The binder covers a surface of β-strands, edged by loops and a helix, on a LuxR family transcriptional regulator from Actinomycetes.

Target sequence: MRRKTSLTALARHELEHAMSAASGRSAATVQGGHDRMLRQTVIGIRAGESLKVGESPSEATLQVLTGRVILHSGGRQSPGWIGDLLIVPDAPHSLEAVENSAVLLTVAKRMPALPDLVLAAASDAGLQ

Starting design, a helical minibinder of 71 residues: SEEEREASELFEIAMQLHQVYYLIDDEEGARRQLSGYSKEKLRKLHDFVADEFKGEGREEMLELIERVLAA

Predicted starting complex, target first:
């Protein structure tokens, strides 16, 4: 990484926003971009709220930064506390905030976003 | 409240749109998601993203919603 982000400070800020927001939720993207494979978003969720997430072809994890959550999918429940890493299933799921919580969502694209033109340019230059 | 329920729905729609369009780069899937909403819902979603969504992907989502509204 080329710069530092305090996940502790960001989790506090996003949770404060989620607690005052009409939706009871907040999100801020920490890492991403069209030319990047790794995408990371901090999500704040007020106690008692849930966030439904549809099925995605991408791999993803949720790291609990603070609070307590339950990940629901296919009748299974996976509880998570601060410091836990939850593996997001390849099926529809929802994240329930048992307490005021903040999580780090990490998504990895299955295919590189590199265009064929970039690969062709590297080949033309004799790079491997 | 009804305001809170609507805001919760809009947040979930925005997060789904962000995932489909920005995170996994599936513009066709994102357009399908948006085309299922009324123009009134799309305008509310646009305002919600403009006011409440922070960080990378915000402007891209706004531009896509605007294009769908213009169609």
């Amino acid at each position: 990484m080329r710069r530092k982000t305090s996940l502790t400070a960001l989790a506090r800020h996003e949770l404060e926003h989620a607690m005052s927001a009409a939706s009871g939720r907040s999100a801020a993207t920490v890492q991403g971009g069209h030319d990047r494979m790794l995408r990371q978003t901090v999500i704040g969720i007020r106690a008692g709220e849930s966030l439904k997430v549809g099925e995605s072809p991408s791999e993803a994890t949720l790291q609990v930064l603070t609070g307590r959550v339950i990940l629901h999918s296919g009748g299974r429940q996976s509880p998570g506390w601060i410091g836990d890493l939850l593996i997001v299933p390849d099926a529809p799921h929802s994240l329930e905030a048992v307490e005021n919580s903040a999580v780090l969502l990490t998504v990895a694209k299955r295919m590189p976003a590199l265009p064929d033109l970039v690969l062709a340019a590297a080949s033309d230059a004799g790079l491997q | 409240s009804e305001e809170e329920r609507e805001a919760s729905e809009l947040f979930e729609i925005a997060m789904q749109l962000h995932q489909v369009y920005y995170l996994i780069d599936d513009e066709e899937g994102a357009r399908r998601q948006l085309s299922g909403y009324s123009k009134e819902k799309l305008r509310k979603l646009h305002d919600f993203v403009a006011d409440e969504f922070k960080g990378e992907g915000r402007e891209e989502m706004l531009e896509l919603i605007e294009r769908v509204l213009a169609a």

None of these binders has been made or tested; their structures and binding effects are all computed. Each variant edits the working design, the best binder so far.

Binder Ser8, in helix 1, hydrogen-bonds to target Ser23 and Arg25, and Glu52, in helix 3, to target His17. If we introduce Ser8Thr + Glu52Arg, should we expect improvement?

Prediction: No, expect a decline. No reliable bound arrangement emerges, so contacts cannot show which edit is responsible.

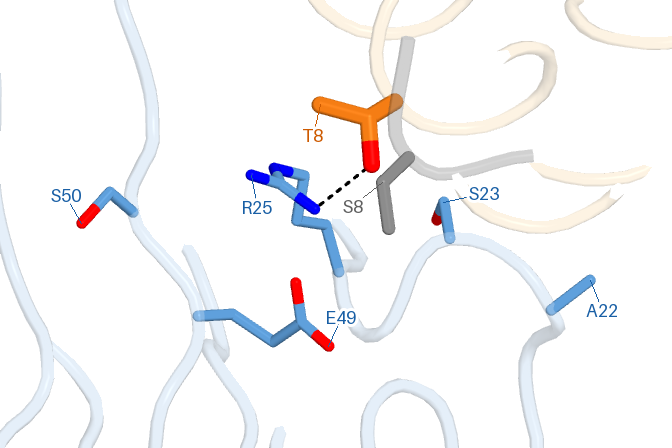
Ser8Thr near target Ser23 and Arg25, with the old side chain gray, the new one orange and target residues blue. Only one of the repeated predictions is pictured each time, with dashes for its possible hydrogen bonds; the text follows the consensus of the predictions, so the two can differ.

Binder Glu52 bonds to target His17, while loop residue Lys54 only grazes target Ala27 to Thr29. Does Glu52Asn + Lys54Arg improve complementarity?

Prediction: Yes, binding improves, and this becomes the working design. Arg54 forms a salt bridge with target Glu14, lies against His17 and Ala28, and pairs its backbone with Ala27 and Thr29. Asn52 makes little contact, so arginine's reach may matter more, though neither edit is isolated.

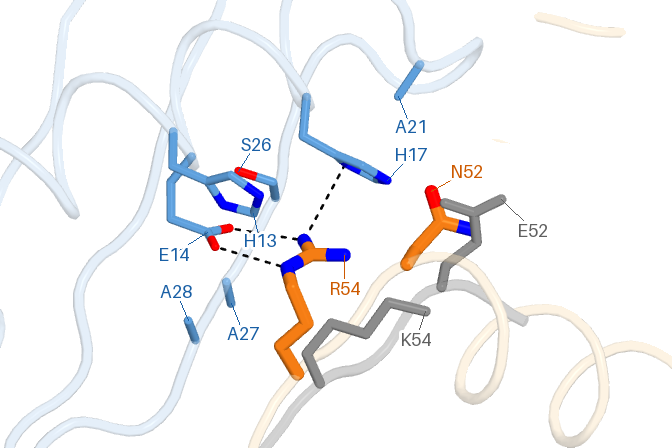
Glu52Asn + Lys54Arg near target Glu14, His17 and Ala27.

Binder Ser8 hydrogen-bonds to target Arg25, and Asn52 skims the target around Ser23. Is binding impaired by Ser8Val + Asn52Gln?

Prediction: Yes, severely, and the binder cannot be placed with confidence. Valine lacks serine's hydroxyl and glutamine needs more room than asparagine; either could contribute.

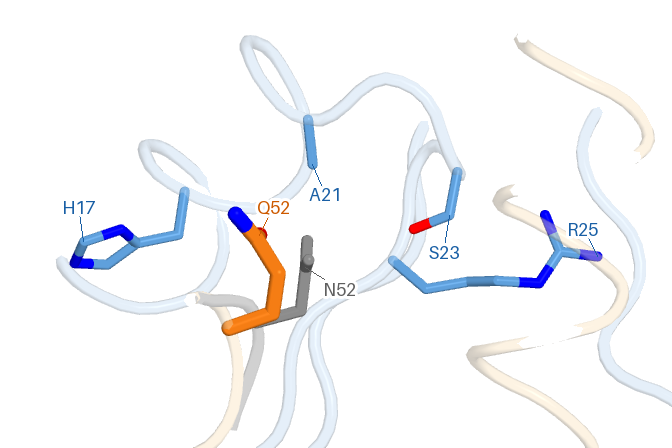
Asn52Gln near target His17, Ser23 and Arg25.

Binder Glu12 contacts target Arg25 and Lys52, Arg54 pairs with target Glu14, and Glu56, in helix 4, brushes target Thr29. Does Glu12Asp + Arg54Val + Glu56Leu loosen the binder's hold?

Prediction: Yes, the hold is reduced. Asp12 keeps the Arg25 salt bridge but misses Lys52, and Val54 retains only backbone bonds. These losses seem to outweigh Leu56's new packing against target Thr29, Gln31 and Gly32.

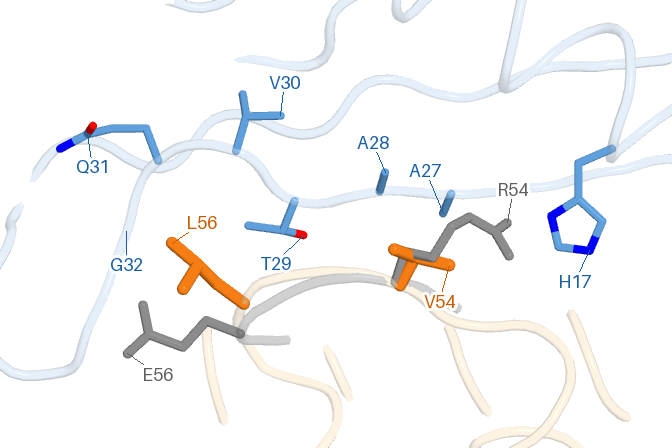
Arg54Val + Glu56Leu along target Ala27 to Gly32.

In helix 1, binder Met15 scarcely reaches target Ile43 and Leu51, and Gln19 bonds to the target's Glu55 backbone. Does the Met15Phe + Gln19Glu variant enhance binding?

Prediction: Yes, it does, and both edits are kept. Phe15 rests against Ile43 and Leu51, while Glu19 bonds to the target backbone at Gly54 and Glu55. A broad ring plausibly covers this hydrophobic patch better than slender methionine, though the gain belongs to the pair.

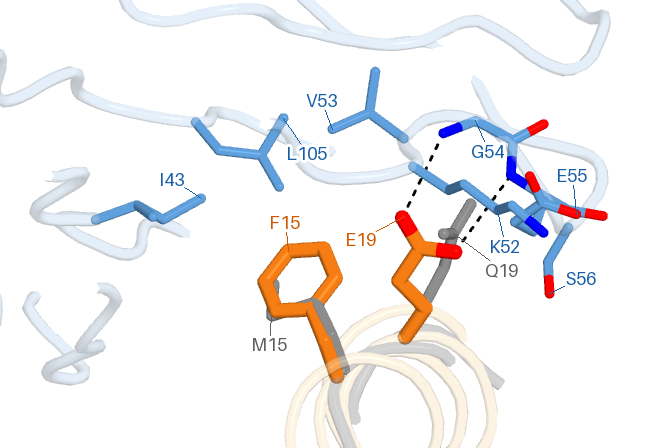
Met15Phe + Gln19Glu near target Ile43, Gly54 and Glu55.

In the binder's loops, Asp25 bonds to target His34 and pairs with Lys109, while Gly55 grazes target Thr29. What happens to affinity with Asp25Glu + Gly55Tyr?

Prediction: Affinity falls sharply. Glu25 bridges target Arg39 and Lys109, and Tyr55 covers target Ala27 to Thr29, but binder His18, Glu19 and Tyr22 lose contacts. The added bulk may displace helix 1.

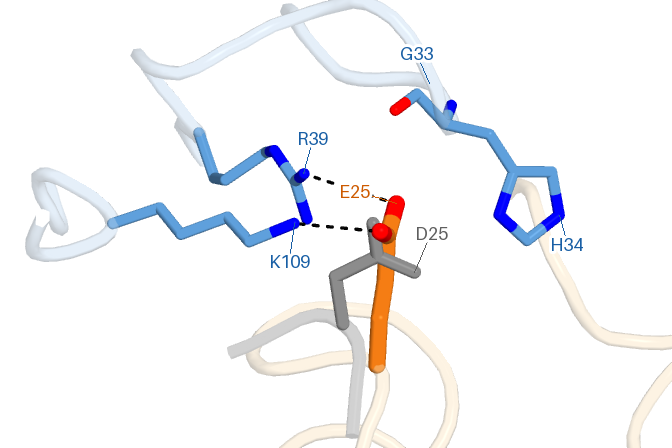
Asp25Glu near target His34, Arg39 and Lys109.

Binder Ser8 and Glu12 both engage target Arg25, and His18, also in helix 1, leans on target Thr41. Should we expect Ser8Gln + Glu12Trp + His18Gly to improve the binder?

Prediction: No, expect a steep decline, with no dependable model of the complex. Removing a salt-bridging charge and putting flexible glycine in a helix are both plausible causes.

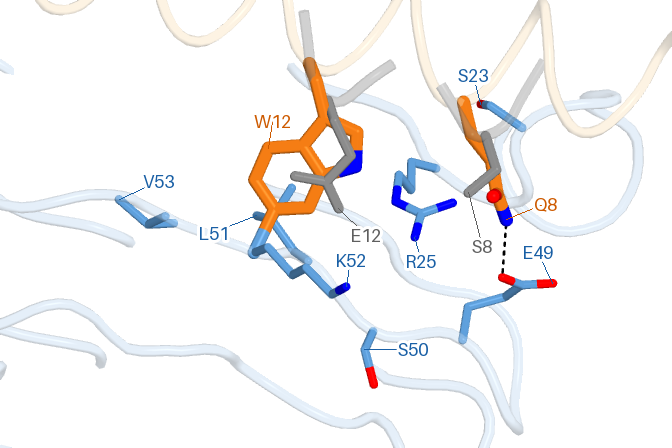
Ser8Gln + Glu12Trp near target Arg25 and Lys52.

Binder His18 touches target Thr41, whereas Gln33 in helix 2 and Asp51 in helix 3 have no lasting target contact. Does His18Tyr + Gln33Leu + Asp51Ser improve the fit?

Prediction: Yes, binding improves greatly, and all three edits are carried forward. Tyr18 keeps the packing and adds hydrogen bonds to target Thr29 and Thr41, probably because its hydroxyl reaches farther. Leu33 and Ser51 stay off the target, but could help indirectly.

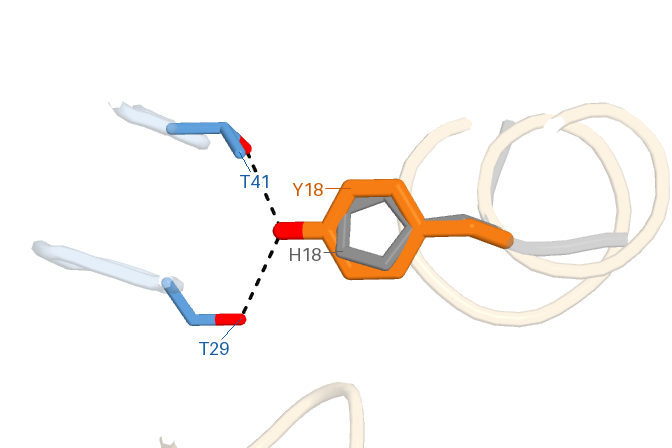
His18Tyr beside target Thr29 and Thr41.

Binder Ala7, in helix 1, sits against target Ala22 and Ser23, and Arg54 against target Glu14 and His17. Is binding impaired by Ala7Phe + Arg54Ser?

Prediction: Yes, badly, and the binder's placement becomes uncertain. Phenylalanine may crowd the target loop, and serine cannot form arginine's salt bridge.

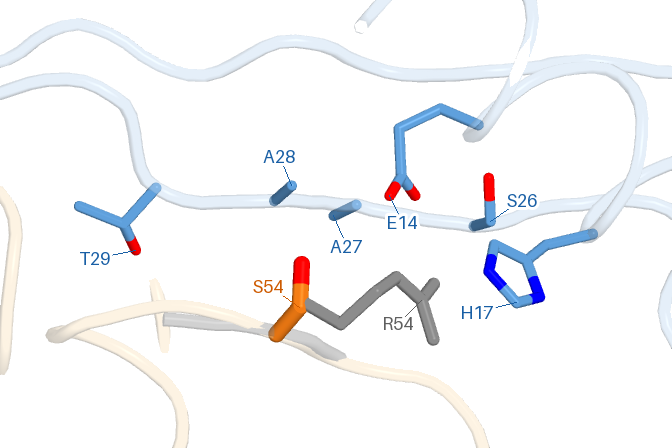
Arg54Ser, overlaid on the earlier design's pose, near target Glu14 and His17.

Binder Ser8 bonds to target Arg25, and Ile24, ending helix 1, touches target Ser56. Does Ser8Trp + Ile24Tyr weaken the hold?

Prediction: Yes, the hold weakens. Trp8 meets target Arg25 and Glu49, and Tyr24 meets target Ser56 and Pro57. However, binder Leu23 leaves target Val107 and Asn52 loses a backbone bond to target Ala27, suggesting that the large rings shift the binder.

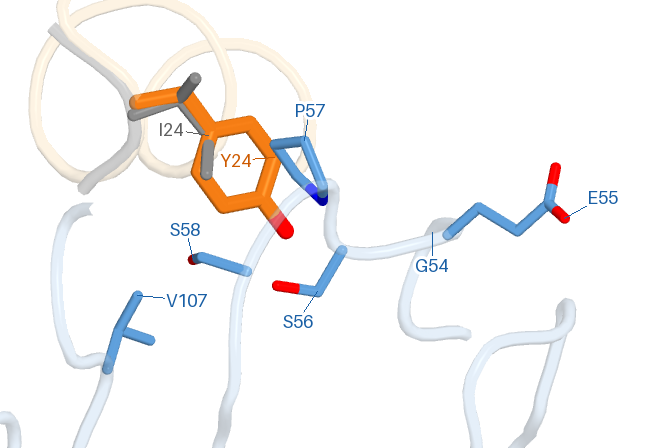
Ile24Tyr near target Ser56, Pro57 and Val107.

Binder Phe11 lies on target Arg25, Ser26 and Leu51, and Phe15 on target Ile43 and Leu51; Phe48, in helix 3, brushes target Ser23. Does Phe11Leu + Phe15Ile + Phe48Trp enhance binding?

Prediction: No, it greatly reduces binding, and no convincing complex results. The smaller side chains may underfill the patch around Leu51, although tryptophan could also interfere.

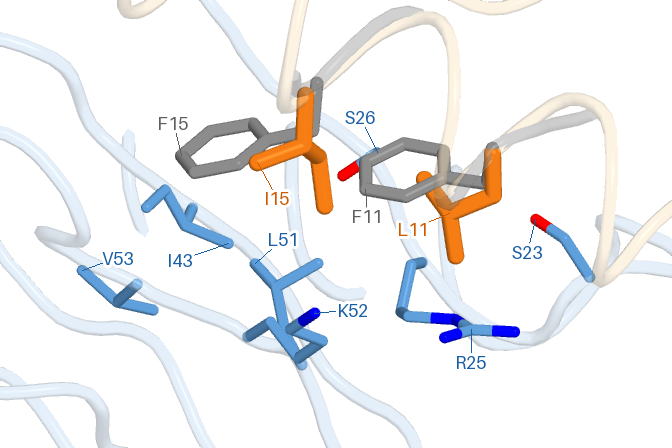
Phe11Leu + Phe15Ile, overlaid on the earlier design's pose, near target Arg25, Ile43 and Leu51.

Binder Phe11 covers target Arg25 and Leu51, and the backbone of Gly57, in helix 4, bonds to target Thr29. How does affinity respond to Phe11Arg + Gly57Ser?

Prediction: Affinity drops steeply. The binder sits differently, with Arg11 against target Met111 and the like-charged Lys109, and Ser57 bonded to target Glu55. Arginine is probably unwelcome in the original site beside positive Arg25.

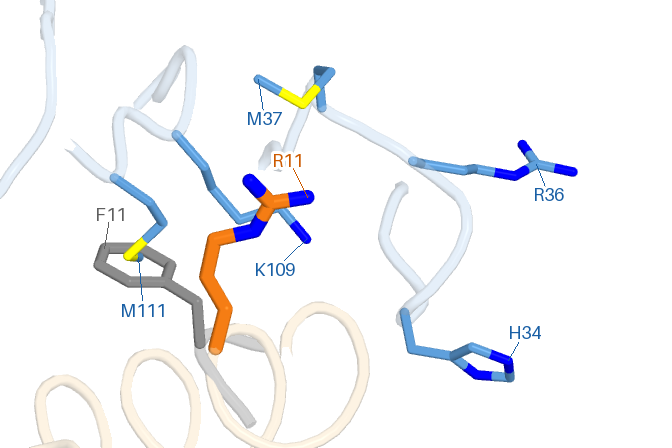
Phe11Arg near target Lys109 and Met111, with the old binder overlaid on the new pose.

Binder Lys44, in helix 3, has no stable target contact, while Arg54 pairs with target Glu14. If we introduce Lys44Arg + Arg54Glu, should the binder improve?

Prediction: No, expect a large decline. Arg44 stays off the target. Glu54 keeps the backbone pairing and bonds to target His13, but faces negative Glu14, and binder Asn52 loses its bond to target Ala27. Repulsion may contribute, though this pair does not isolate it.

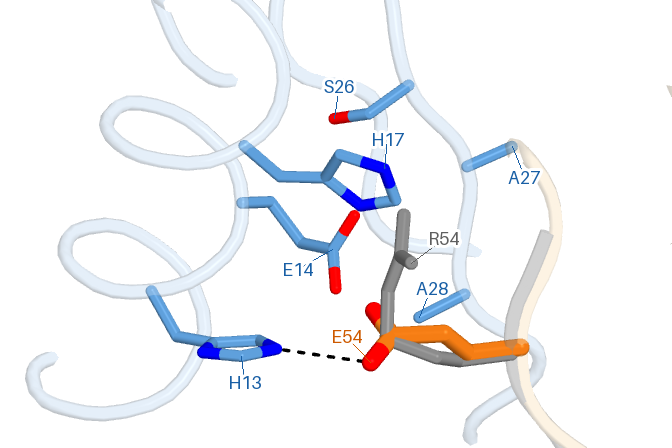
Arg54Glu near target His13, Glu14 and His17.

Binder Phe15 covers target Ile43 and Leu51, Phe48 grazes target Ser23, and Arg54 engages target Glu14 and His17. Does Phe15Leu + Phe48Ile + Arg54Leu improve complementarity?

Prediction: No, binding worsens greatly. Leu15 hardly reaches the target, Ile48 makes no lasting contact, and Leu54 gives up Glu14 and His17. Lost hydrophobic packing and the missing salt bridge probably add up.

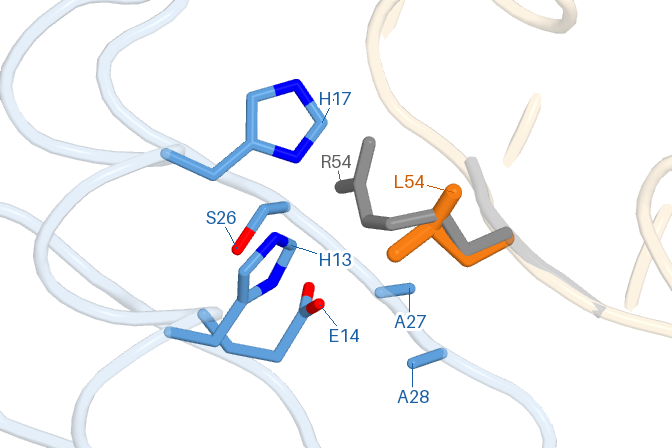
Arg54Leu near target Glu14, His17 and Ala28.

Binder Ile24 rests on target Ser56, and Phe48 only skims target Ser23. Is binding impaired by Ile24Gln + Phe48Ile?

Prediction: Not at all; it is enhanced, and both edits join the working design. Gln24 lies along target Lys109 and Arg110 and bonds to the Arg110 backbone, so an amide seems to suit this polar edge. Ile48 stays off the target, while binder Phe11 and Glu12 gain contacts; either edit may be helping.

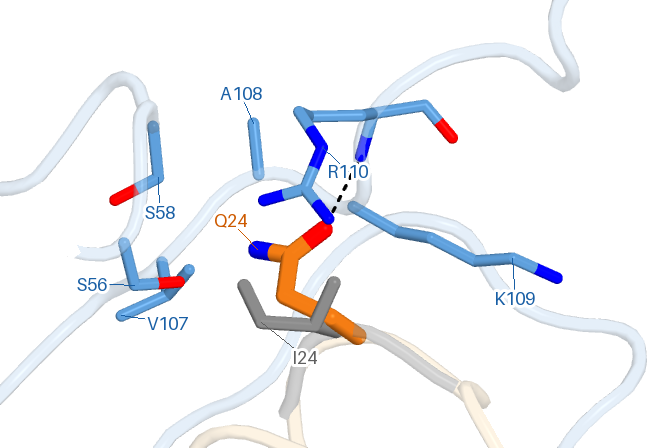
Ile24Gln near target Ser56, Lys109 and Arg110.

Binder Phe11 contacts target Ser23, Arg25, Ser26 and Leu51, Glu19 meets target Val53 and Gly54, and loop residue Phe53 covers target Ala27. Does Phe11Tyr + Glu19His + Phe53Lys reduce the hold?

Prediction: Yes, by a wide margin. Tyr11 misses Ser26, His19 loses the hydrogen bond to Gly54, and Lys53 leaves the target. Binder Ala7 and Tyr22 also lose packing, so scattered losses probably outweigh new bonds from Gln24.

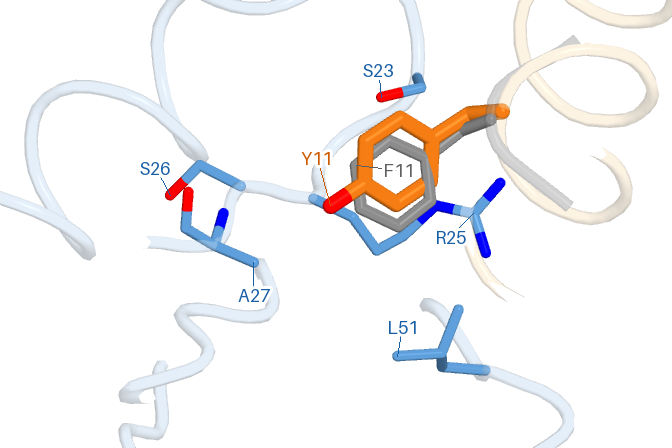
Phe11Tyr near target Ser23, Arg25 and Leu51.

Binder Gln24 bonds to target Arg110, and Arg54 pairs with target Glu14. Does the Gln24Asn + Arg54Glu variant enhance binding?

Prediction: No, binding is about the same, and the working design stays. Asn24 bonds to target Ser56 and Ser58. Glu54 again faces Glu14, but here packing against target His17 and the binder's Asn52 backbone bond survive, and binder Asp25 gains a salt bridge to target Arg39. These may offset the charge reversal.

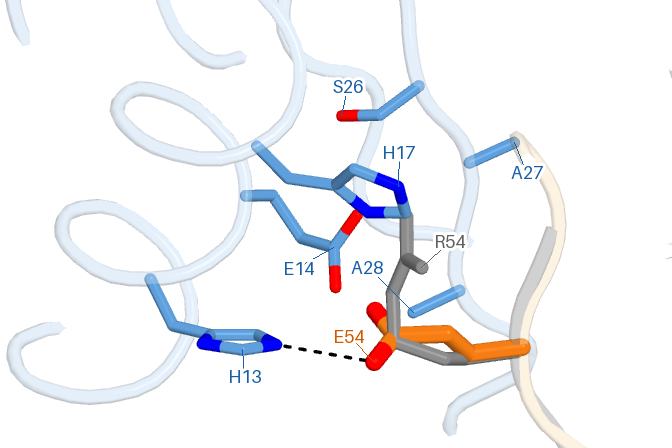
Arg54Glu beside target His13, Glu14 and Ala28.

The best design carries Met15Phe + His18Tyr + Gln19Glu + Ile24Gln + Gln33Leu + Phe48Ile + Asp51Ser + Glu52Asn + Lys54Arg. Its interface is confidently modelled, and it is predicted to bind far better than the start.

Final sequence: SEEEREASELFEIAFQLYEVYYLQDDEEGARRLLSGYSKEKLRKLHDIVASNFRGEGREEMLELIERVLAA

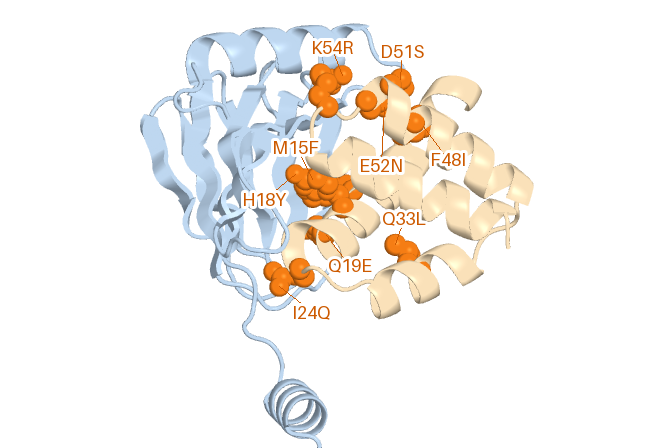
The final complex, with the target pale blue, the binder pale orange and the changed side chains as orange spheres.

The predictions favor a binder that grips this target with helix 1 and the loop after helix 3. In the helix, they favor phenylalanines at 11 and 15 over the target's Leu51 patch, tyrosine at 18 bonding to target Thr29 and Thr41, and an amide at 24. Around these, the best design has small Ala7 and Ser8, acidic Glu12, Glu19 and Asp25, and Tyr22 and Leu23 against target Arg39.

In the loop, they favor Phe53 on target Ala27, and backbone pairing from position 54 to target Ala27 and Thr29, preferably with arginine reaching Glu14. Glutamate at 54 is tolerated in one combination, so that salt bridge appears dispensable when other contacts compensate.

Since every variant combines edits, the warnings are inferences: avoid smaller aliphatic side chains at binder positions 11 and 15, positive charge at 11, and added bulk at 7, 8, 55 and 57.